# Tuning a minibinder against a recombinase

The starting design is a 68-residue minibinder built from strands and helical structure, and it has no reliably predicted position on its target, a recombinase from Enterobacteriaceae. The target sequence may represent just one domain of that protein.

Target: MKTAEEKLQRNFERQRMYQQRAIKRQREKQANPEWRQAQYDKQRERQSRYIERAKNKPFKRGLKGRTPRAAERSLMDKIGVLPCIACYVHGVINEVVSLHHINGRTITGAHAFVLPLCNHHHQYAAPPAIRAIYPWLVPVHADGNYGGRTTFEAFNGTQEHLYNLCLEMIA

Starting design: QKRKRYIVYFPNKGISFTISEKSVKALLRLLKEGKKKLIFNIGGKRVPIEISKEEAEKVRKELIKLLQ

This is the structural model for those sequences.
């Protein structure tokens, strides 16, 4: 019979194991110089195409989100002083963050569901040399063909898990 | 409310970092989880720090004092 503490400890150990396996697999790929060069070239080409297409696209505006309520603003302030929660799960202390709205800005309670993410976990691909060292450093908003929600969650945990971790850290 | 900055020192590495209270608390949580490989993002550079269990305990105790 397992106690609640034993179940929690095994869950932590399992999460560390999954993270280490992902890092190990990426290290094995990165040990191949031809693979590294191909990934770098793909990313440069994707970024170049993204920049060129962005120059030619009309400016788009989505629906404007509503102003946060007092309770939402209080929660955003508490979460917003945390370091990047995605870097944190990899043992990285990174204080320069912005707030990512998990469900967008327009739904009820939207401003309560935020993650503090660094620039390279939020919106922008890191330079290729940095990505080669830290393959988990992918943005939740795809930057061209790099990153995106599925890839972000594969490396960093689900957004729900990260949000619950934020709530624990501000308690 | 004041925004306090804390100097965290790793004497065996001769390295210090100035970080926020919330980052000190995040670091404490990582140390309690047994993380031995830490990375600090300073000005866009990632500075890896690998510490022994004994060093981790020493640093943890100093961080608790800092938060008083």
């Amino acid at each position: 019979m397992k106690t609640a503490e034993e179940k929690l400890q095994r869950n932590f150990e399992r999460q560390r194991m999954y993270q280490q396996r992902a890092i190990k697999r990426q290290r094995e790929k990165q040990a191949n110089p031809e693979w590294r060069q191909a990934q770098y070239d793909k990313q440069r080409e994707r970024q170049s195409r993204y920049i060129e297409r962005a120059k030619n696209k009309p400016f788009k505006r989505g629906l404007k989100g509503r102003t946060p309520r007092a309770a939402e603003r209080s929660l955003m302030d508490k979460i917003g002083v945390l370091p990047c929660i995605a870097c944190y799960v990899h043992g990285v202390i990174n204080e320069v963050v912005s707030l990512h709205h998990i469900n967008g800005r327009t739904i009820t309670g939207a401003h309560a569901f935020v993650l503090p993410l660094c620039n390279h976990h939020h919106q922008y691909a890191a330079p290729p040399a940095i990505r080669a060292i830290y393959p988990w450093l992918v943005p939740v908003h795809a930057d061209g063909n790099y990153g995106g929600r599925t890839t972000f969650e594969a490396f960093n945990g689900t957004q729900e898990h990260l949000y619950n971790l934020c709530l624990e850290m501000i308690a | 409310q004041k925004r306090k900055r804390y100097i965290v020192y790793f004497p065996n590495k001769g390295i210090s970092f100035t970080i926020s209270e919330k980052s000190v608390k995040a670091l404490l949580r990582l140390l309690k989880e047994g993380k031995k490989k830490l990375i600090f993002n300073i000005g866009g550079k990632r500075v890896p720090i690998e510490i022994s269990k004994e060093e981790a305990e020493k640093v943890r105790k100093e961080l608790i004092k800092l938060l008083q």

Every structure and every effect on binding here is a computed estimate, not a measurement. Each mutant is made from the best design so far, called the parent, and compared with it. All substitutions are in the binder.

## 1. I39K

With I39K, predicted binding weakens. The substitution replaces a branched hydrophobic side chain in the binder's third strand with a flexible, positively charged one. Neither parent nor mutant has a trustworthy placement on the target, so contacts cannot explain the difference. The starting design remains the parent.

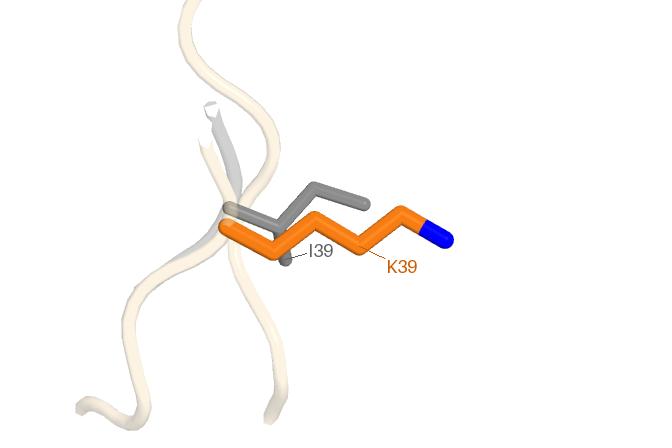
I39K, with the old side chain in gray and the new one in orange; target residues, blue in close-ups, are too distant to appear here. Dashes in these pictures mark polar contacts in a single prediction; the text follows the consensus of the predictions, so the two can differ.

## 2. I15L

The I15L variant is predicted to be a stronger binder than the parent. The binder now has a well-defined position on the target, yet its L15, in the second strand, makes no consistent contact there. Leucine and isoleucine differ only in where they branch, so the benefit may come indirectly, through the binder's own packing. I15L is carried forward.

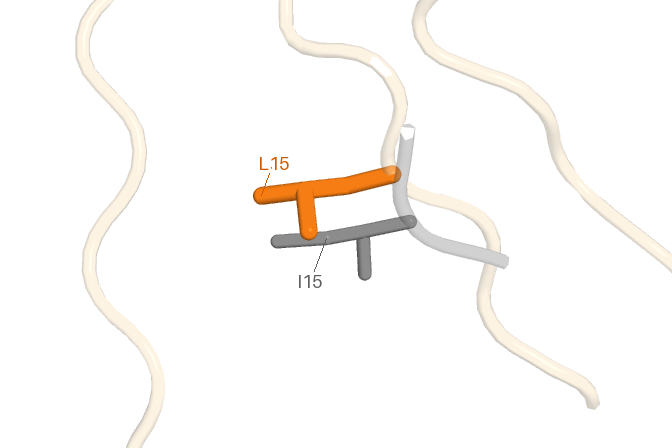
I15L, with no target residue near enough to be shown.

## 3. I39K

The takeaway for I39K, now made on the I15L background, is that modelled binding deteriorates sharply. In this parent, binder I39 forms backbone hydrogen bonds with target G91 and I93, while its side chain rests against target V92 and Y134. The mutant has no dependable placement.

Lysine could in principle make the same backbone bonds, which points to the side chain: a charge probably suits this nonpolar patch poorly. I39 stays.

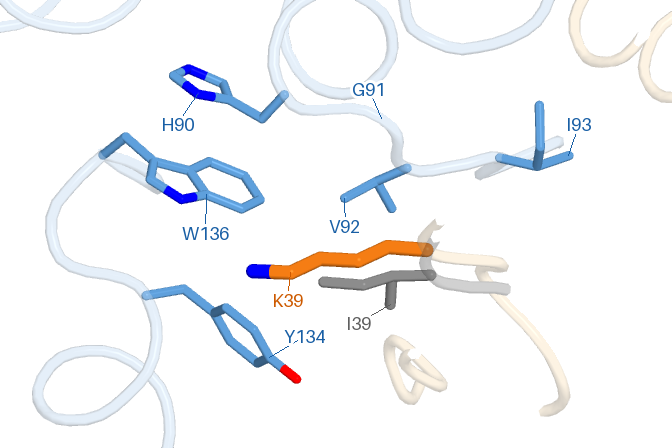
I39K among target H90, G91, V92, I93, Y134 and W136.

## 4. I19N

For I19N, the computed verdict is a severely impaired binder. Binder I19, in the second strand, lies against target E95, and with asparagine there the model can no longer place the binder confidently. Although glutamate ends in a charge, its stem is nonpolar. Isoleucine may cover that stem and support its own strand better than polar asparagine can. The substitution is dropped.

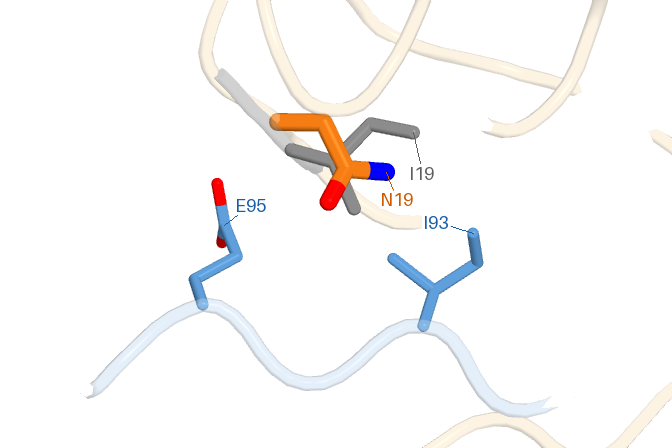
I19N beside target I93 and E95.

## 5. R29P

With R29P, the binder is expected to hold the target far less tightly. Binder R29, in the first helix, hydrogen-bonds to target Y88, packs against Y88 and M169, and forms a salt bridge with target E168. No convincing complex emerges for the mutant. Proline lacks arginine's reach and charge and tends to break helices, so both interface and fold may suffer. The parent keeps R29.

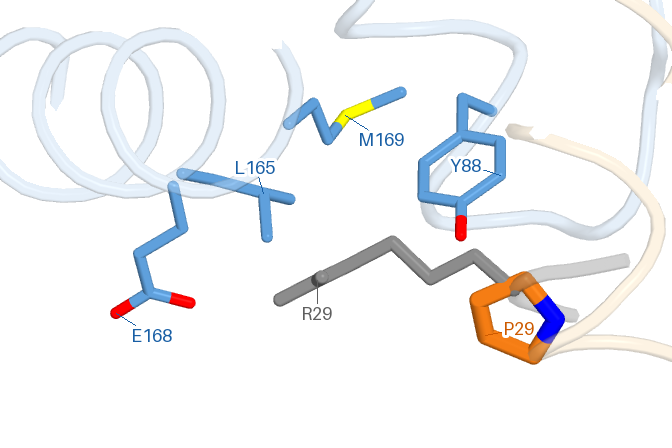
R29P with target Y88, L165, E168 and M169.

## 6. F40Y

Consider F40Y, which greatly hurts predicted binding. In the third strand, binder F40 sits against target I93, whereas the mutant's position on the target is uncertain. Tyrosine adds only a hydroxyl, suggesting that the ring occupies a snug environment with no room or partner for a polar tip. F40 is retained.

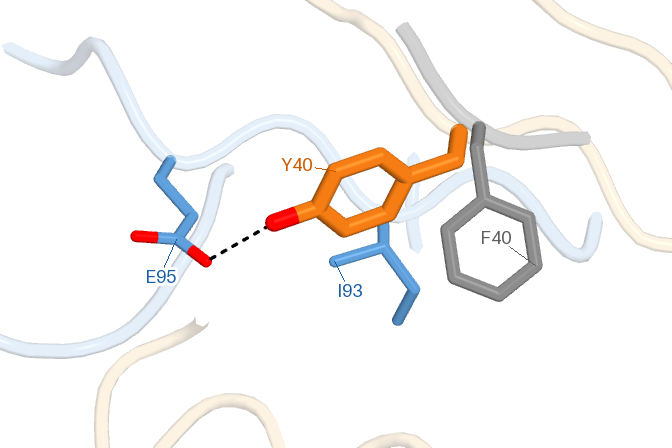
F40Y near target I93 and E95.

## 7. R46P

With R46P, modelled binding weakens drastically. Binder R46 reaches from the fourth strand to lie against target Y134, and the proline mutant has no clear binding arrangement. Proline removes a long side chain, but it also restricts the backbone and eliminates an amide hydrogen that strands often use for pairing. This mutant alone cannot separate those effects, and it is set aside.

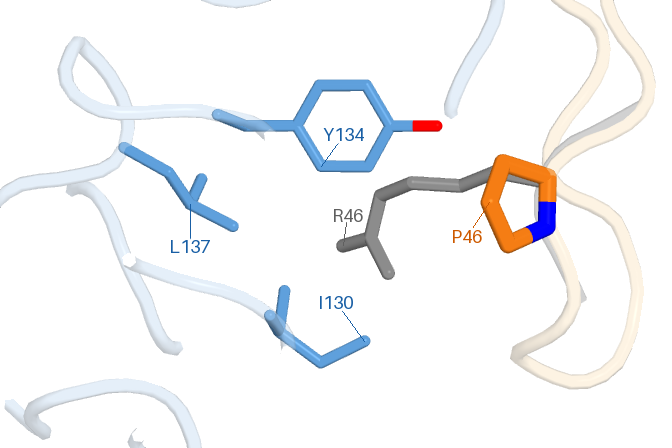
R46P with target I130, Y134 and L137.

## 8. R29W

The R29W variant is predicted to be a much weaker binder than the parent. Arginine's contacts with target Y88, E168 and M169 give way to a complex that cannot be modelled with confidence. Tryptophan fits a helix more readily than proline, so helix breaking is unlikely to explain both results. Its rigid ring may crowd the site, and it cannot form the salt bridge. R29 stays.

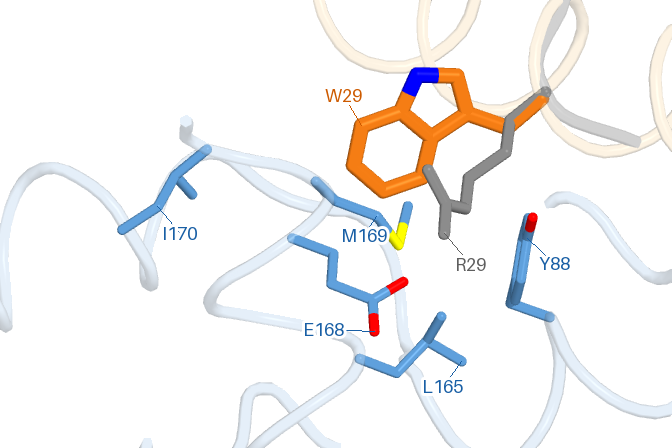
R29W among target Y88, L165, E168, M169 and I170.

## 9. K22Q

The takeaway for K22Q is that predicted binding improves greatly. In the binder's first helix, K22 touches target V81, while Q22 lies against both V81 and L82. A neutral side chain plausibly settles beside these hydrophobic residues more easily than a charged one.

Elsewhere, a hydrogen bond from binder N41 to target N94 disappears, a reminder that an overall gain need not preserve every contact. K22Q joins I15L in the parent.

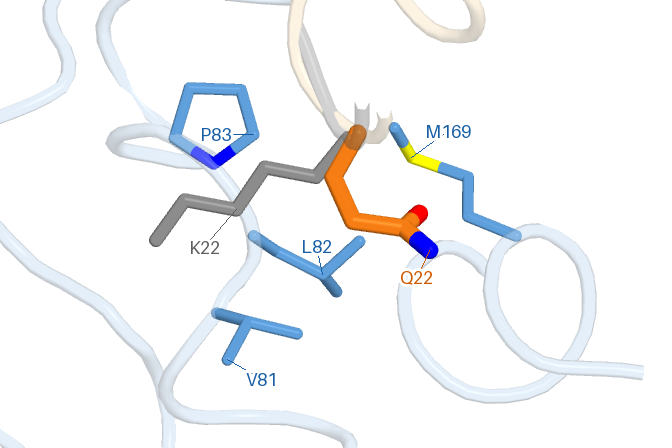
K22Q beside target V81, L82, P83 and M169.

## 10. K35R

For K35R, the computed verdict is a roughly equivalent binder. K35, in a binder loop, only grazes target V89. Arginine hydrogen-bonds to the backbone of that residue and rests against target G91. The added contacts may be offset by the cost of immobilizing a flexible side chain and stripping water from it. The parent keeps K35.

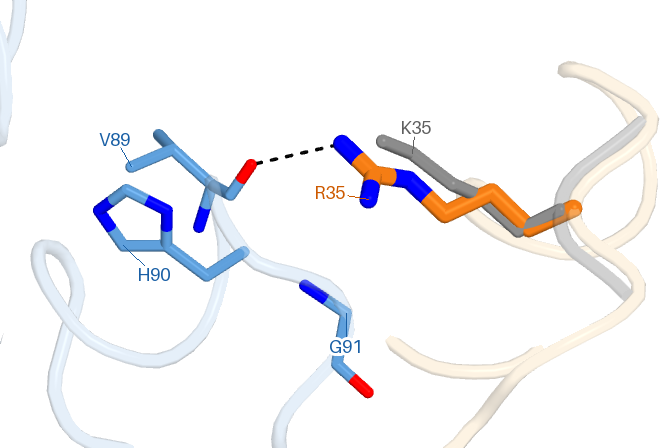
K35R with target V89, H90 and G91.

## 11. Q68Y

With Q68Y, the binder is expected to hold the target much as before. This is the binder's last residue, and neither glutamine nor tyrosine makes a lasting contact with the target. An aromatic ring presumably offers little without a surface to settle on. The substitution is not kept.

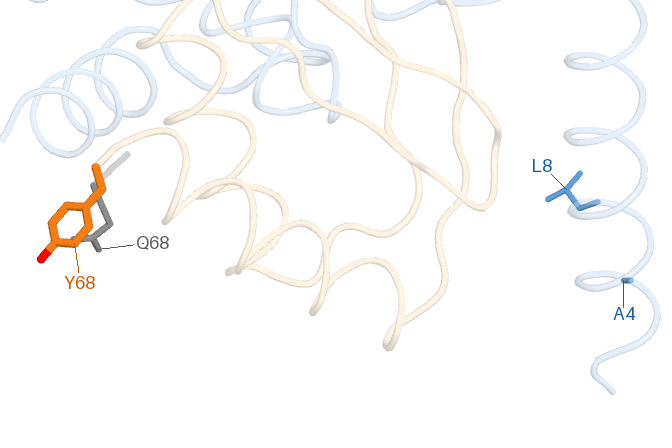
Q68Y with target A4 and L8.

## 12. N41V

Consider N41V, which helps predicted binding. In the binder's third strand, both asparagine and valine make a backbone hydrogen bond with target I93 and lie against target N94, so the contacts do not explain the gain.

One possibility is that valine, which favors strand conformations, steadies the backbone that pairs with the target. Asparagine's hydrogen bond to target N94 is already absent from the parent, so there may be little to give up. The parent becomes I15L/K22Q/N41V.

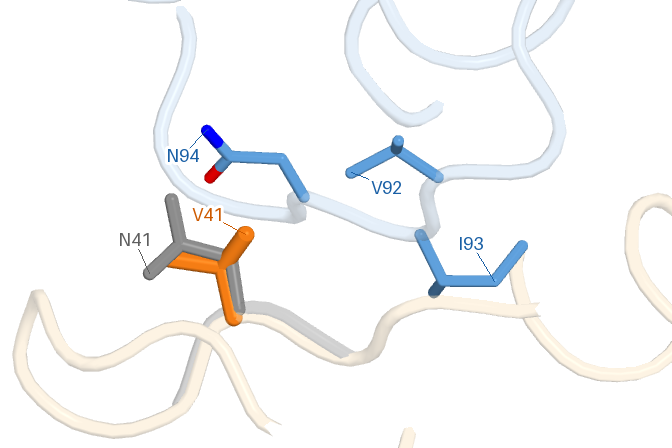
N41V alongside target V92, I93 and N94.

## 13. V47I

With V47I, modelled binding holds steady. Neither residue at this position in the binder's fourth strand engages the target consistently. Both are hydrophobic and well suited to strands, and the extra carbon appears to be tolerated without benefit. V47 stays.

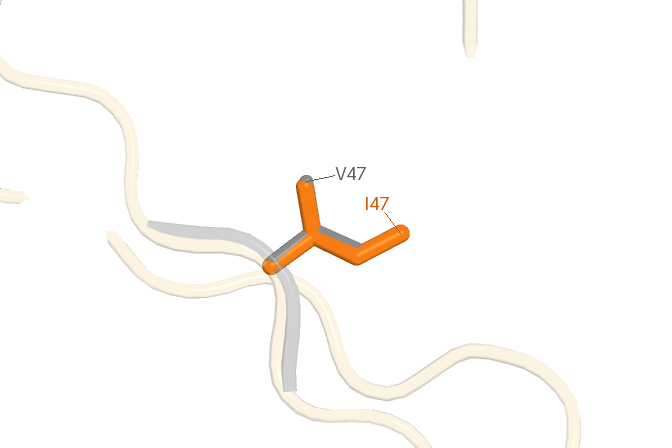
V47I, with no target residue close enough to appear.

## 14. R29V

The R29V variant is predicted to be a weaker binder than the parent. Valine still packs against target Y88, but gives up arginine's hydrogen bond to it, the contact with target M169 and the salt bridge with target E168. Binder E33 also loses its hydrogen bond to target Y88.

Together with the proline and tryptophan mutants, this suggests that the site favors arginine's combination of length, charge and hydrogen bonding. R29 is retained.

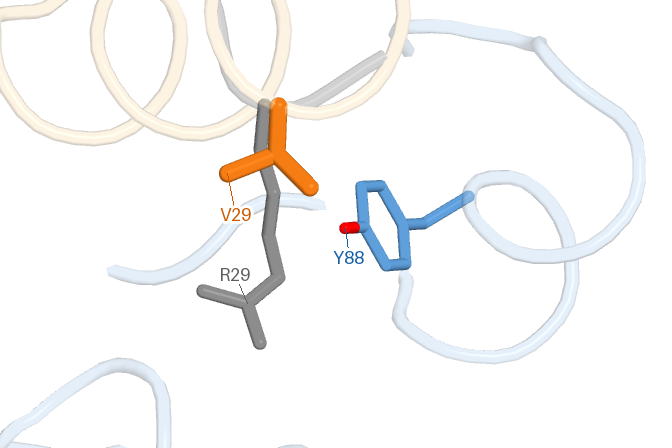
R29V next to target Y88.

## 15. L27R

The takeaway for L27R is that computed binding deteriorates severely. Binder L27, in the first helix, only brushes target I93, yet the mutant has no reliable position on the target. Losing so slight a contact hardly accounts for this. Leucine may instead help pack the helix within the binder, where a long charged side chain would be disruptive. L27 stays.

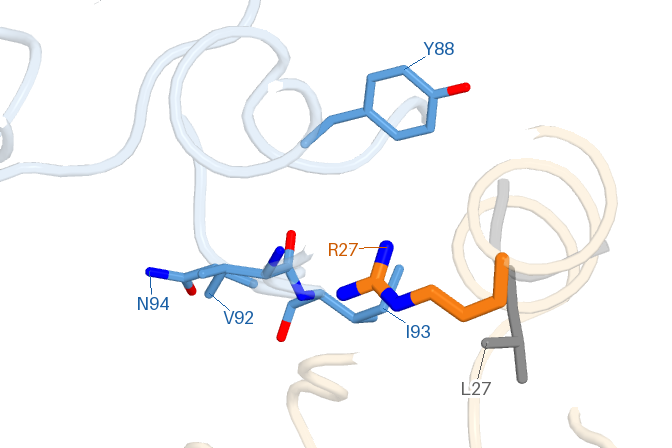
L27R with target Y88, V92, I93 and N94.

## 16. L30A

For L30A, the predicted verdict is a greatly impaired binder. From the first helix, binder L30 presses against target Y88 and G91, whereas alanine scarcely reaches Y88. Alanine is very comfortable in helices, so the likelier cause is the loss of hydrophobic bulk that fills this part of the interface. The parent keeps L30.

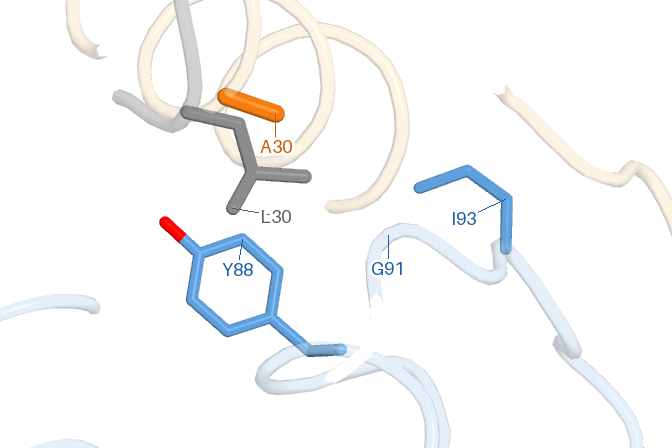
L30A beside target Y88, G91 and I93.

## 17. I49L

With I49L, the binder is expected to bind about as well as the parent. Position 49, in the binder's fourth strand, has no persistent target contact with either side chain. Elsewhere, binder K2 replaces binder R3 against target V81, which may simply reflect a mobile chain end. I49L is not carried forward.

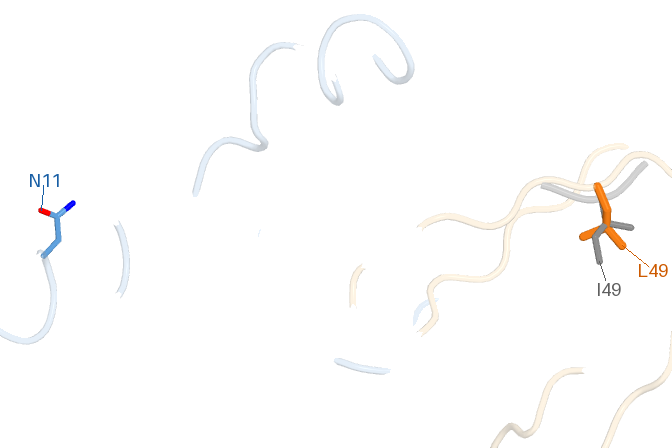
I49L with target N11.

## 18. R46M

Consider R46M, which leaves predicted binding essentially unchanged. Methionine lies against target Y134 just as arginine does, suggesting that a long, flexible side chain suffices here without a charge. The large loss with R46P therefore more likely reflects backbone distortion or lost packing than lost charge. The parent keeps R46.

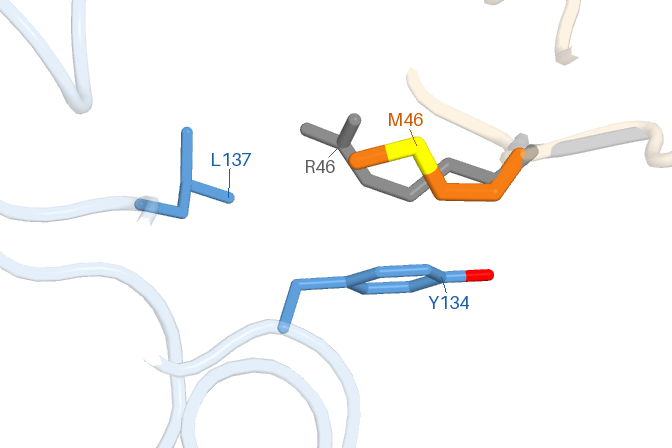
R46M near target Y134 and L137.

## The final design and what the target wants

The best design is I15L/K22Q/N41V. It is predicted to bind far better than the starting design, and its interface is modelled with confidence.

Final design: QKRKRYIVYFPNKGLSFTISEQSVKALLRLLKEGKKKLIFVIGGKRVPIEISKEEAEKVRKELIKLLQ

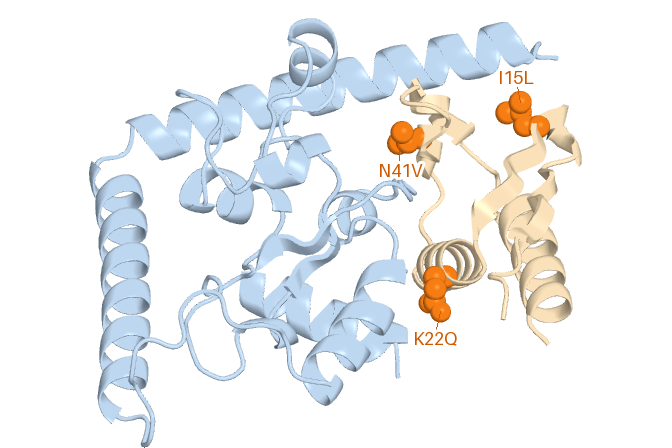
The whole final complex, with the target in pale blue, the binder in pale orange and the side chains changed by I15L/K22Q/N41V as orange spheres.

The predictions favor a binder that lays a strand along the target loop from G91 to N94. Binder positions 39 and 41 supply the backbone hydrogen bonds, and nonpolar side chains suit the whole stretch: I39 against target V92 and Y134, F40 against target I93, and V41 against target N94. Binder position 46 also covers target Y134, with either arginine or methionine.

On the binder's first helix, the predictions favor arginine at 29 to reach target Y88, E168 and M169, leucine's bulk at 30, and neutral glutamine over lysine at 22, beside target V81 and L82. Binder A26 and E33 add packing and a hydrogen bond at target Y88. Target E95 is met by hydrophobic binder I19, a salt bridge from binder R5, and hydrogen bonds from binder S20 and S23, though of these four only I19 is tested by substitution.

The changes to avoid, by these predictions, are added charge or polarity at binder positions 19, 27, 39 and 40, proline at 29 or 46, tryptophan or valine at 29, and shrinking the side chain at 30. Leucine is favored at both 15 and 27 despite little or no target contact, which suggests that the packing behind the interface deserves as much care as the contacts across it.